# Mutations in a minibinder against a Rotaria Apple domain-containing protein

The target was an Apple domain-containing protein from Rotaria sp. Silwood2.

Target sequence: MIMSSMIDVEFRCPNASCYPLAKISVSRLLYCQTACLAQERCRTINFHQSNNLCELFAEVPDNNDTILANTGTVLMTIIDGTRVPFD

Starting minibinder sequence: MKKELKEFIKAIAEAIGIKIKKSERNRNRLIALAELYAQLKDGEVSNDPIHGLTVKREGNTLILSHKGRTRRFNLSKIKKAVKNGEYDVFDDDQ

Predicted complex (target, then binder):
Amino acid sequence: MIMSSMIDVEFRCPNASCYPLAKISVSRLLYCQTACLAQERCRTINFHQSNNLCELFAEVPDNNDTILANTGTVLMTIIDGTRVPFD
Amino acid sequence: MKKELKEFIKAIAEAIGIKIKKSERNRNRLIALAELYAQLKDGEVSNDPIHGLTVKREGNTLILSHKGRTRRFNLSKIKKAVKNGEYDVFDDDQ
Repeated sequence: MIMSSMIDVEFRCPNASCYPLAKISVSRLLYCQTACLAQERCRTINFHQSNNLCELFAEVPDNNDTILANTGTVLMTIIDGTRVPFD
Repeated sequence: MKKELKEFIKAIAEAIGIKIKKSERNRNRLIALAELYAQLKDGEVSNDPIHGLTVKREGNTLILSHKGRTRRFNLSKIKKAVKNGEYDVFDDDQ
């Protein structure tokens, strides 16, 4: 399992039933990643570099309407998969 | 080495309250967490305020703190197991 990243974009909830699982303040993207991986329902994060805001979501981007341009924000999603096989 | 990584993963799972058994998704999340924590630099601290979990690196030691309890793990053994892909936490029942 790994997280895929997109730079200078943010995840936008597609409807009113979608809302952040949590909003936390963390100093590095790495800590936003570990917080998401620790949350059983977390699938997607927004990390806002300007204010160290980490937002966790249970939804994934499923089309262009859920991904918005936002300079200085990193969007990451969990990719279900196996370990890297070439070890 | 597999033993150290297995114990580290179990300690993480206990701290964040997820079950390893019969959940490939939870297994994969715990493995990814262990891999990220193994990337900590000497002296670095990772805080998870949602679960009250802190992982700190001091030299060759990862120090896991949760609800006032601390556990220590050998980083070299964890890194080697991660590098070799030794994630057999479900090989036998726990």

All structures and binding effects described here were predicted by computation, and none was measured experimentally.

## Methionine at 18, threonine at 45

The first step put methionine in place of the binder's Ile18 and threonine in place of Val45, and predicted binding improved. Ile18, in a loop, had only grazed target Ala38, whereas the longer methionine packed against both Ala38 and Glu40. Thr45 kept valine's backbone hydrogen bond to target Tyr31. Elsewhere, binder Asn26 gained a hydrogen bond to Glu40, and binder Arg29 lost one to the backbone of target Leu37. The added packing may have helped, but neither mutation was tested alone. This variant became the reference, the best design so far.

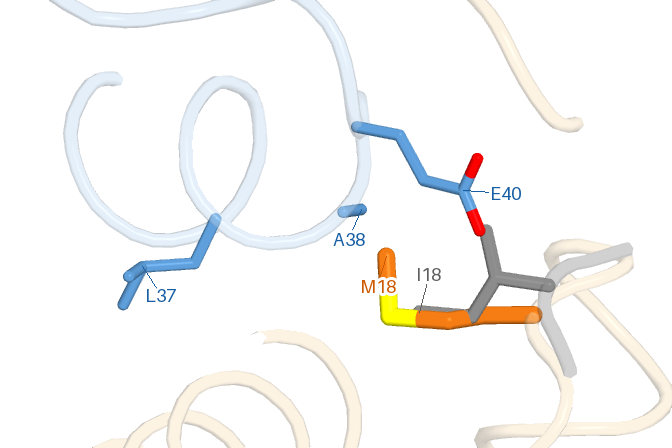
Methionine (orange) in place of Ile18 (gray), with target Leu37, Ala38 and Glu40 (blue). The close-ups each come from a single predicted structure, whose polar contacts are dashed; the discussion ignores those that don't recur across predictions.

## Glutamine at 28, tyrosine at 29

Glutamine in place of Asn28, together with tyrosine in place of Arg29, sharply reduced predicted binding and left no reliable model of the complex. Both positions lay in the binder's second helix. Asn28 had only brushed target Ile2, but Arg29 had hydrogen-bonded to the backbone of target Cys36, Gln39 and Cys42. Tyrosine cannot donate several hydrogen bonds at once, which made it the likelier cause.

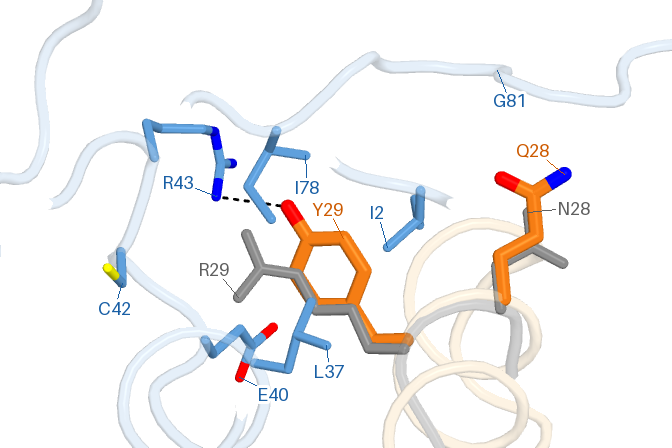
Glutamine at 28 and tyrosine at 29, with target Ile2, Leu37, Glu40, Cys42 and Arg43.

## Lysine at 27, valine at 47

Predicted binding was essentially unchanged with lysine in place of Arg27 and valine in place of Asn47. Position 27 had no stable target contact with either side chain, and position 47, in the first strand, remained at the fringe of target Val26 and Tyr31. The reference was retained.

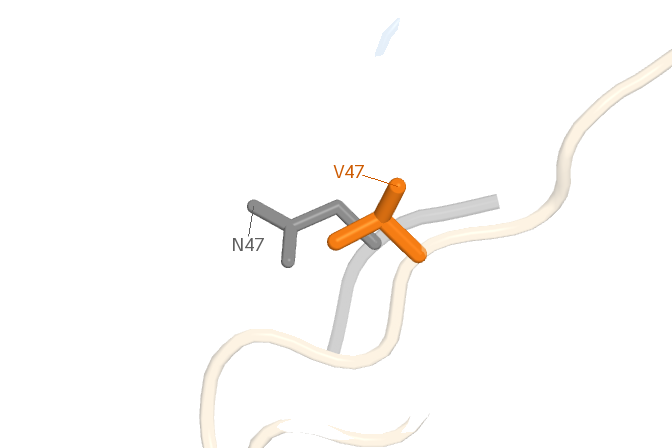
Valine in place of Asn47, with no target residue near enough to show.

## Alanine at 48

Alanine in place of Asp48 also left predicted binding about the same and was not kept. This strand position lost its marginal contacts with target Ala35 and Ala38, while binder His51 gained a hydrogen bond to the Ala38 backbone. The carboxylate appeared dispensable.

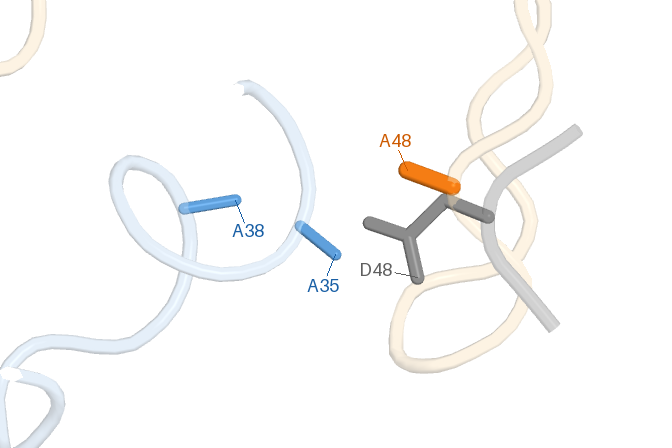
Alanine in place of Asp48, beside target Ala35 and Ala38.

## Phenylalanine at 33

With phenylalanine in place of Leu33, predicted binding was greatly reduced. From the second helix, leucine had rested on Thr34, Leu37 and Ala38 of the target's helix. The variant could not be placed with confidence, possibly because a rigid ring was too bulky for the space between the helices.

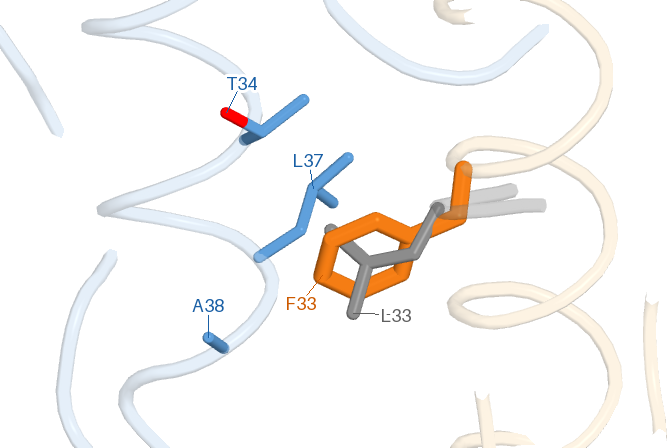
Phenylalanine in place of Leu33, with target Thr34, Leu37 and Ala38.

## Glutamine at 36

Glutamine in place of Leu36, one helical turn further along, reduced predicted binding. Leucine had packed against target Leu30 and Thr34. Glutamine kept the Leu30 contact but met Thr34 through a hydrogen bond, which apparently did not make up for the loss of nonpolar surface.

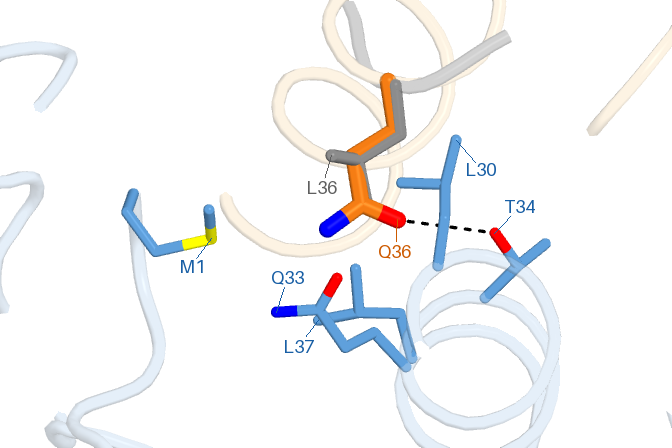
Glutamine in place of Leu36, with target Leu30, Gln33, Thr34 and Leu37.

## Asparagine at 18, serine at 47

This step combined asparagine in place of Met18 with serine in place of Asn47, and predicted binding was reduced. Neither new residue held a target contact, so methionine's packing on Ala38 and Glu40 disappeared. The binder shifted, losing the hydrogen bond from Asn26 to target Glu40 and the contact of Pro49 with target Ile24, although its Arg29 and Leu36 made new contacts with target Leu37. Since Asn47 had contributed little, shortening residue 18 was the more plausible cause.

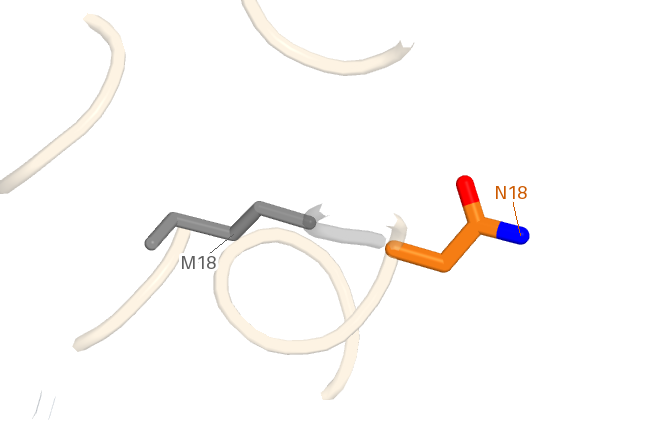
Asparagine in place of Met18, with the reference superposed on the variant and no target residue near enough to show.

## Methionine at 29, phenylalanine at 44

A large reduction in predicted binding followed from methionine in place of Arg29 and phenylalanine in place of Glu44. Glu44, in the first strand, had formed a salt bridge with target Arg28 and a hydrogen bond with target Tyr31. Neither replacement could reproduce the polar contacts of the original residue. No dependable binding mode emerged, and the two effects could not be separated here.

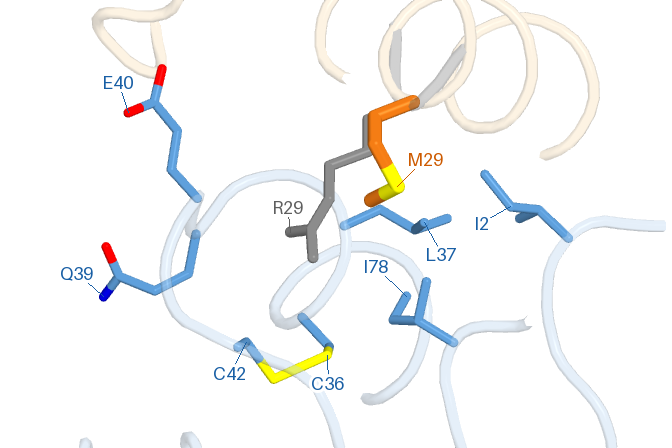
Methionine at 29, superposed on the reference complex, with target Cys36, Leu37, Gln39, Glu40 and Cys42.

## Serine at 28, asparagine at 48

Serine in place of Asn28 and asparagine in place of Asp48 together improved predicted binding. Ser28 remained marginal to target Ile2, while Asn48 settled against target Ala35, which aspartate had only skimmed. A neutral amide may have suited this nonpolar spot, although neither mutation was isolated. Both were carried into the new reference.

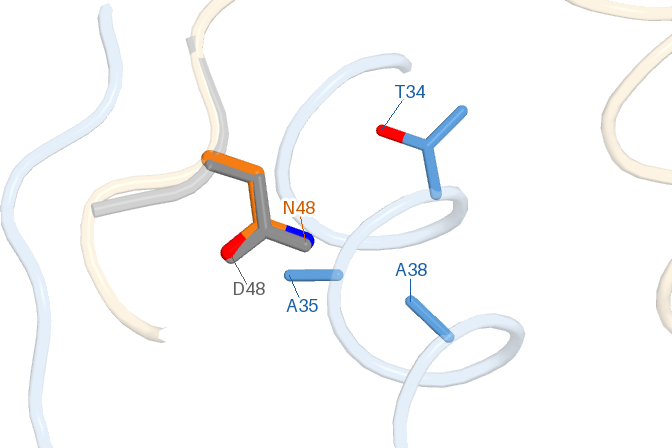
Asparagine in place of Asp48, with target Thr34, Ala35 and Ala38.

## Aspartate at 29

Aspartate in place of Arg29 greatly reduced predicted binding, and the binder's position became uncertain. In this reference, arginine had formed a salt bridge with target Asp80 in addition to its backbone hydrogen bonds. Reversing the charge might have relieved repulsion from target Arg43, but a short carboxylate could neither donate those bonds nor pair with Asp80.

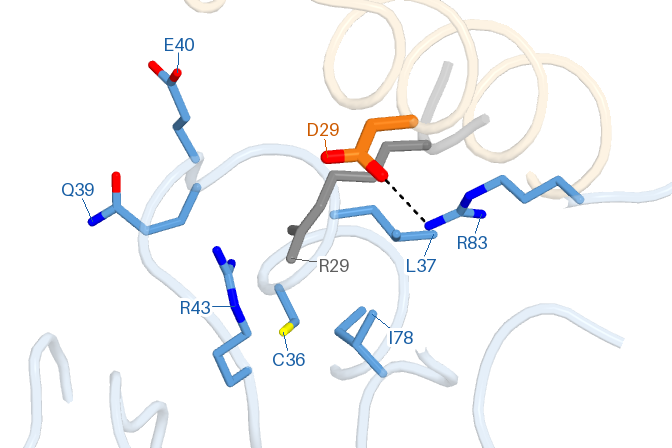
Aspartate in place of Arg29, with target Cys36, Gln39, Glu40 and Arg43.

## Methionine at 29

Predicted binding was also much reduced with methionine in place of Arg29 as the sole mutation, again without a credible complex. Methionine offered much of arginine's length but no charge or side-chain hydrogen-bond donors. Together with the other replacements, this suggested that the site required the guanidinium group.

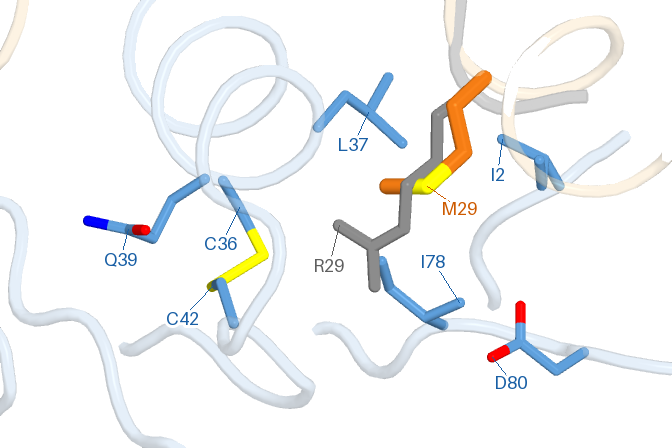
Methionine in place of Arg29, with target Cys36, Gln39, Cys42 and Asp80.

## Lysine at 37, serine at 50

Pairing lysine in place of Tyr37 with serine in place of Ile50 reduced predicted binding severely. Tyr37, in the second helix, had covered target Thr34, and Ile50 had reached from a loop to Ala22 and Ile24 on a target strand. The variant had no well-defined placement, and the loss of either nonpolar contact could have been responsible.

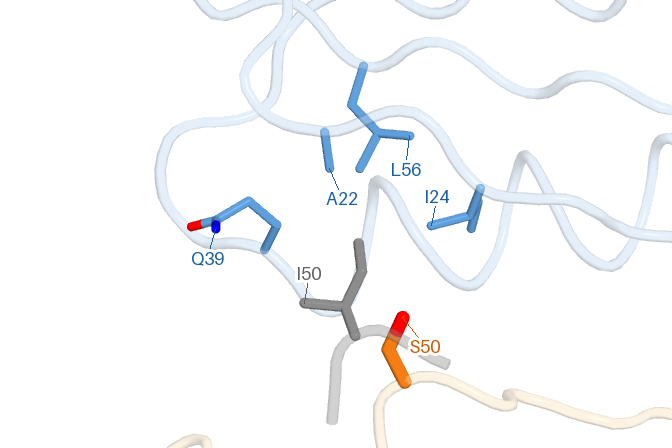
Serine in place of Ile50, with target Ala22, Ile24, Gln39 and Leu56.

## Glutamate at 36, isoleucine at 44

Glutamate in place of Leu36 and isoleucine in place of Glu44 produced a steep reduction in predicted binding, with no trustworthy structure. The first put a charge where leucine had met target Leu30 and Thr34, and the second removed the partner of target Arg28 and Tyr31. Either mismatch could have contributed.

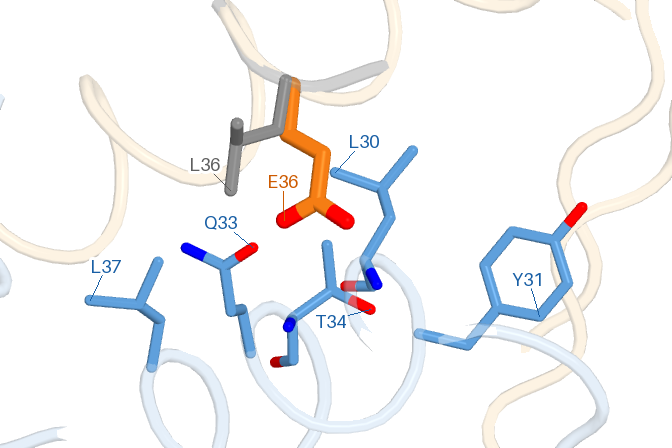
Glutamate at 36, superposed on the reference complex, with target Leu30, Tyr31, Gln33 and Thr34.

## Glutamine at 33

With glutamine in place of Leu33, predicted binding was greatly improved. The new residue gave up packing on target Thr34, kept it on Leu37 and Ala38, and added a hydrogen bond to the Leu37 backbone. Binder Leu36 also gained contact with the target's Gln33. Unlike phenylalanine, a slender side chain with an amide tip could apparently both fit the space and satisfy a backbone group. This variant became the reference.

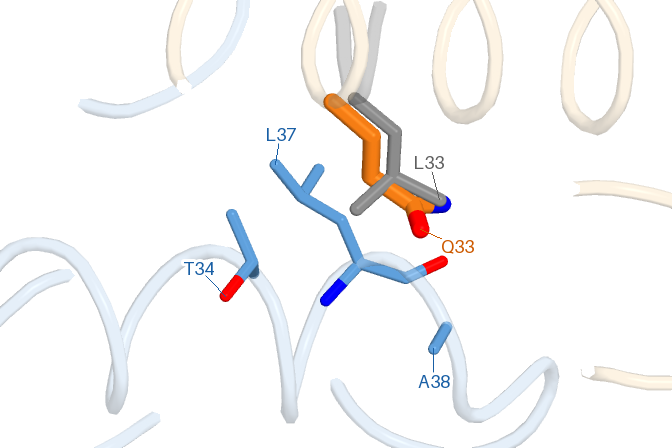
Glutamine in place of Leu33, with target Thr34, Leu37 and Ala38.

## Valine at 18, phenylalanine at 40

Valine in place of Met18, combined with phenylalanine in place of Leu40, strongly reduced predicted binding and left the complex unresolved. Valine may have been too short to span target Ala38 and Glu40, as asparagine had been. However, the binder's loop residue Leu40 had lain at the edge of target Leu30 and Tyr31, where a ring might have caused crowding.

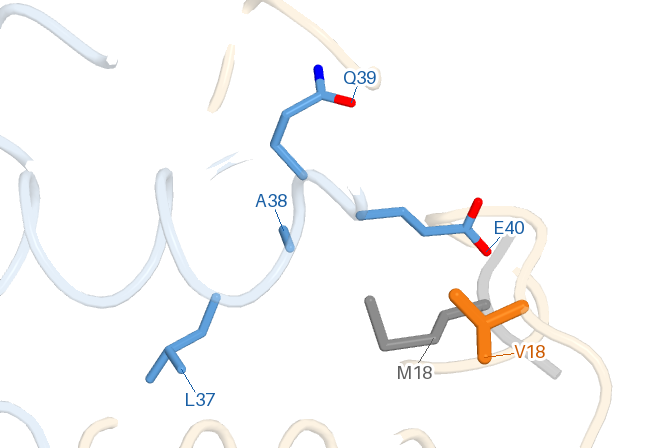
Valine in place of Met18, with target Leu37, Ala38, Gln39 and Glu40.

## Aspartate at 37

Predicted binding was greatly reduced by aspartate in place of Tyr37, and no convincing binding mode was found. Tyrosine had packed only on target Thr34. Both charged replacements tried here fared poorly, which suggested a need for the ring, either to cover Thr34 or to support the binder's own fold.

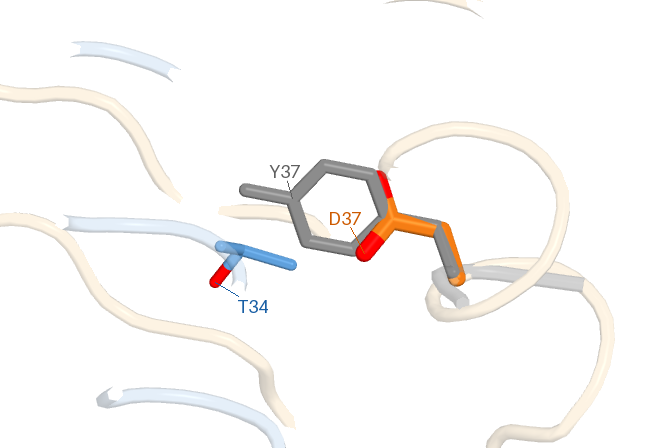
Aspartate at 37, superposed on the reference complex, with target Thr34.

## Serine at 38, arginine at 79

Serine in place of the binder's Ala38 and arginine in place of Lys79 left predicted binding effectively unchanged. These positions, in the second and third helices, made no persistent target contact before or after, and the reference stood.

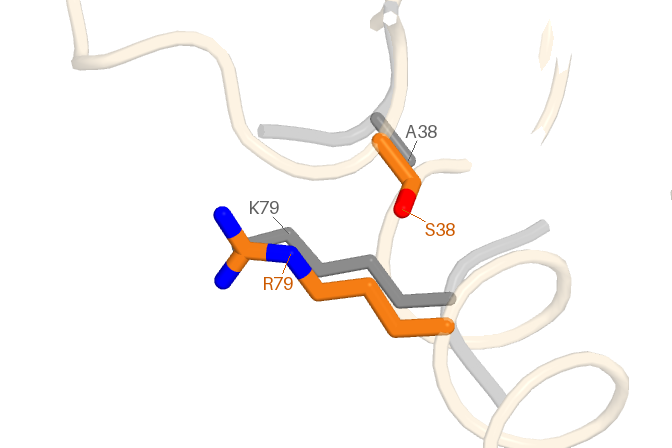
Serine at 38 and arginine at 79, with no target residue near enough to show.

## Final design and preferences of the target

The best design carried Met18, Ser28, Gln33, Thr45 and Asn48. Its interface was modelled with confidence, and its predicted binding was greatly improved over the start.

Final sequence: MKKELKEFIKAIAEAIGMKIKKSERNRSRLIAQAELYAQLKDGETSNNPIHGLTVKREGNTLILSHKGRTRRFNLSKIKKAVKNGEYDVFDDDQ

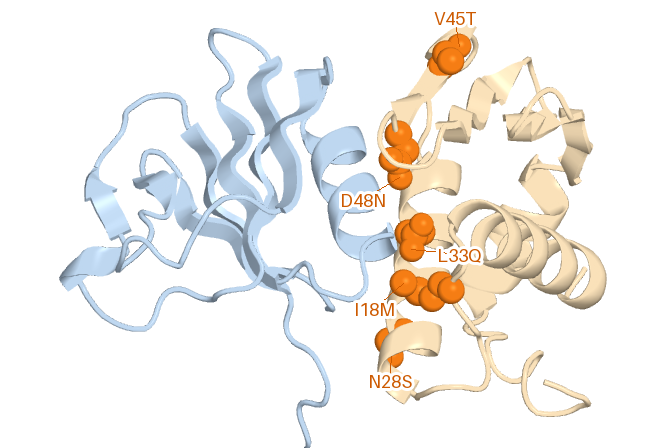
The final complex, with the target in pale blue, the binder in pale orange and the mutated side chains as orange spheres.

The predictions favored a binder whose second helix engaged the target's helix from Leu30 to Ala38 and the loop after it. Polar groups were preferred where they met the target backbone: arginine at binder position 29, bonding to Cys36, Gln39 and Cys42, and glutamine at 33, bonding to Leu37. Leucine at 36 and tyrosine at 37 were favored over target Leu30 and Thr34.

Around this core, with support only from paired mutations, the predictions favored a long, flexible residue at 18 against target Ala38 and Glu40, glutamate at 44 for Arg28 and Tyr31, asparagine at 48 on Ala35, and isoleucine at 50 on Ala22 and Ile24. They argued against replacing Arg29, placing a ring at 33, making 36 polar or putting a charge at 37. The mutations tried at 27, 38 and 79, which lacked stable target contacts, made little predicted difference.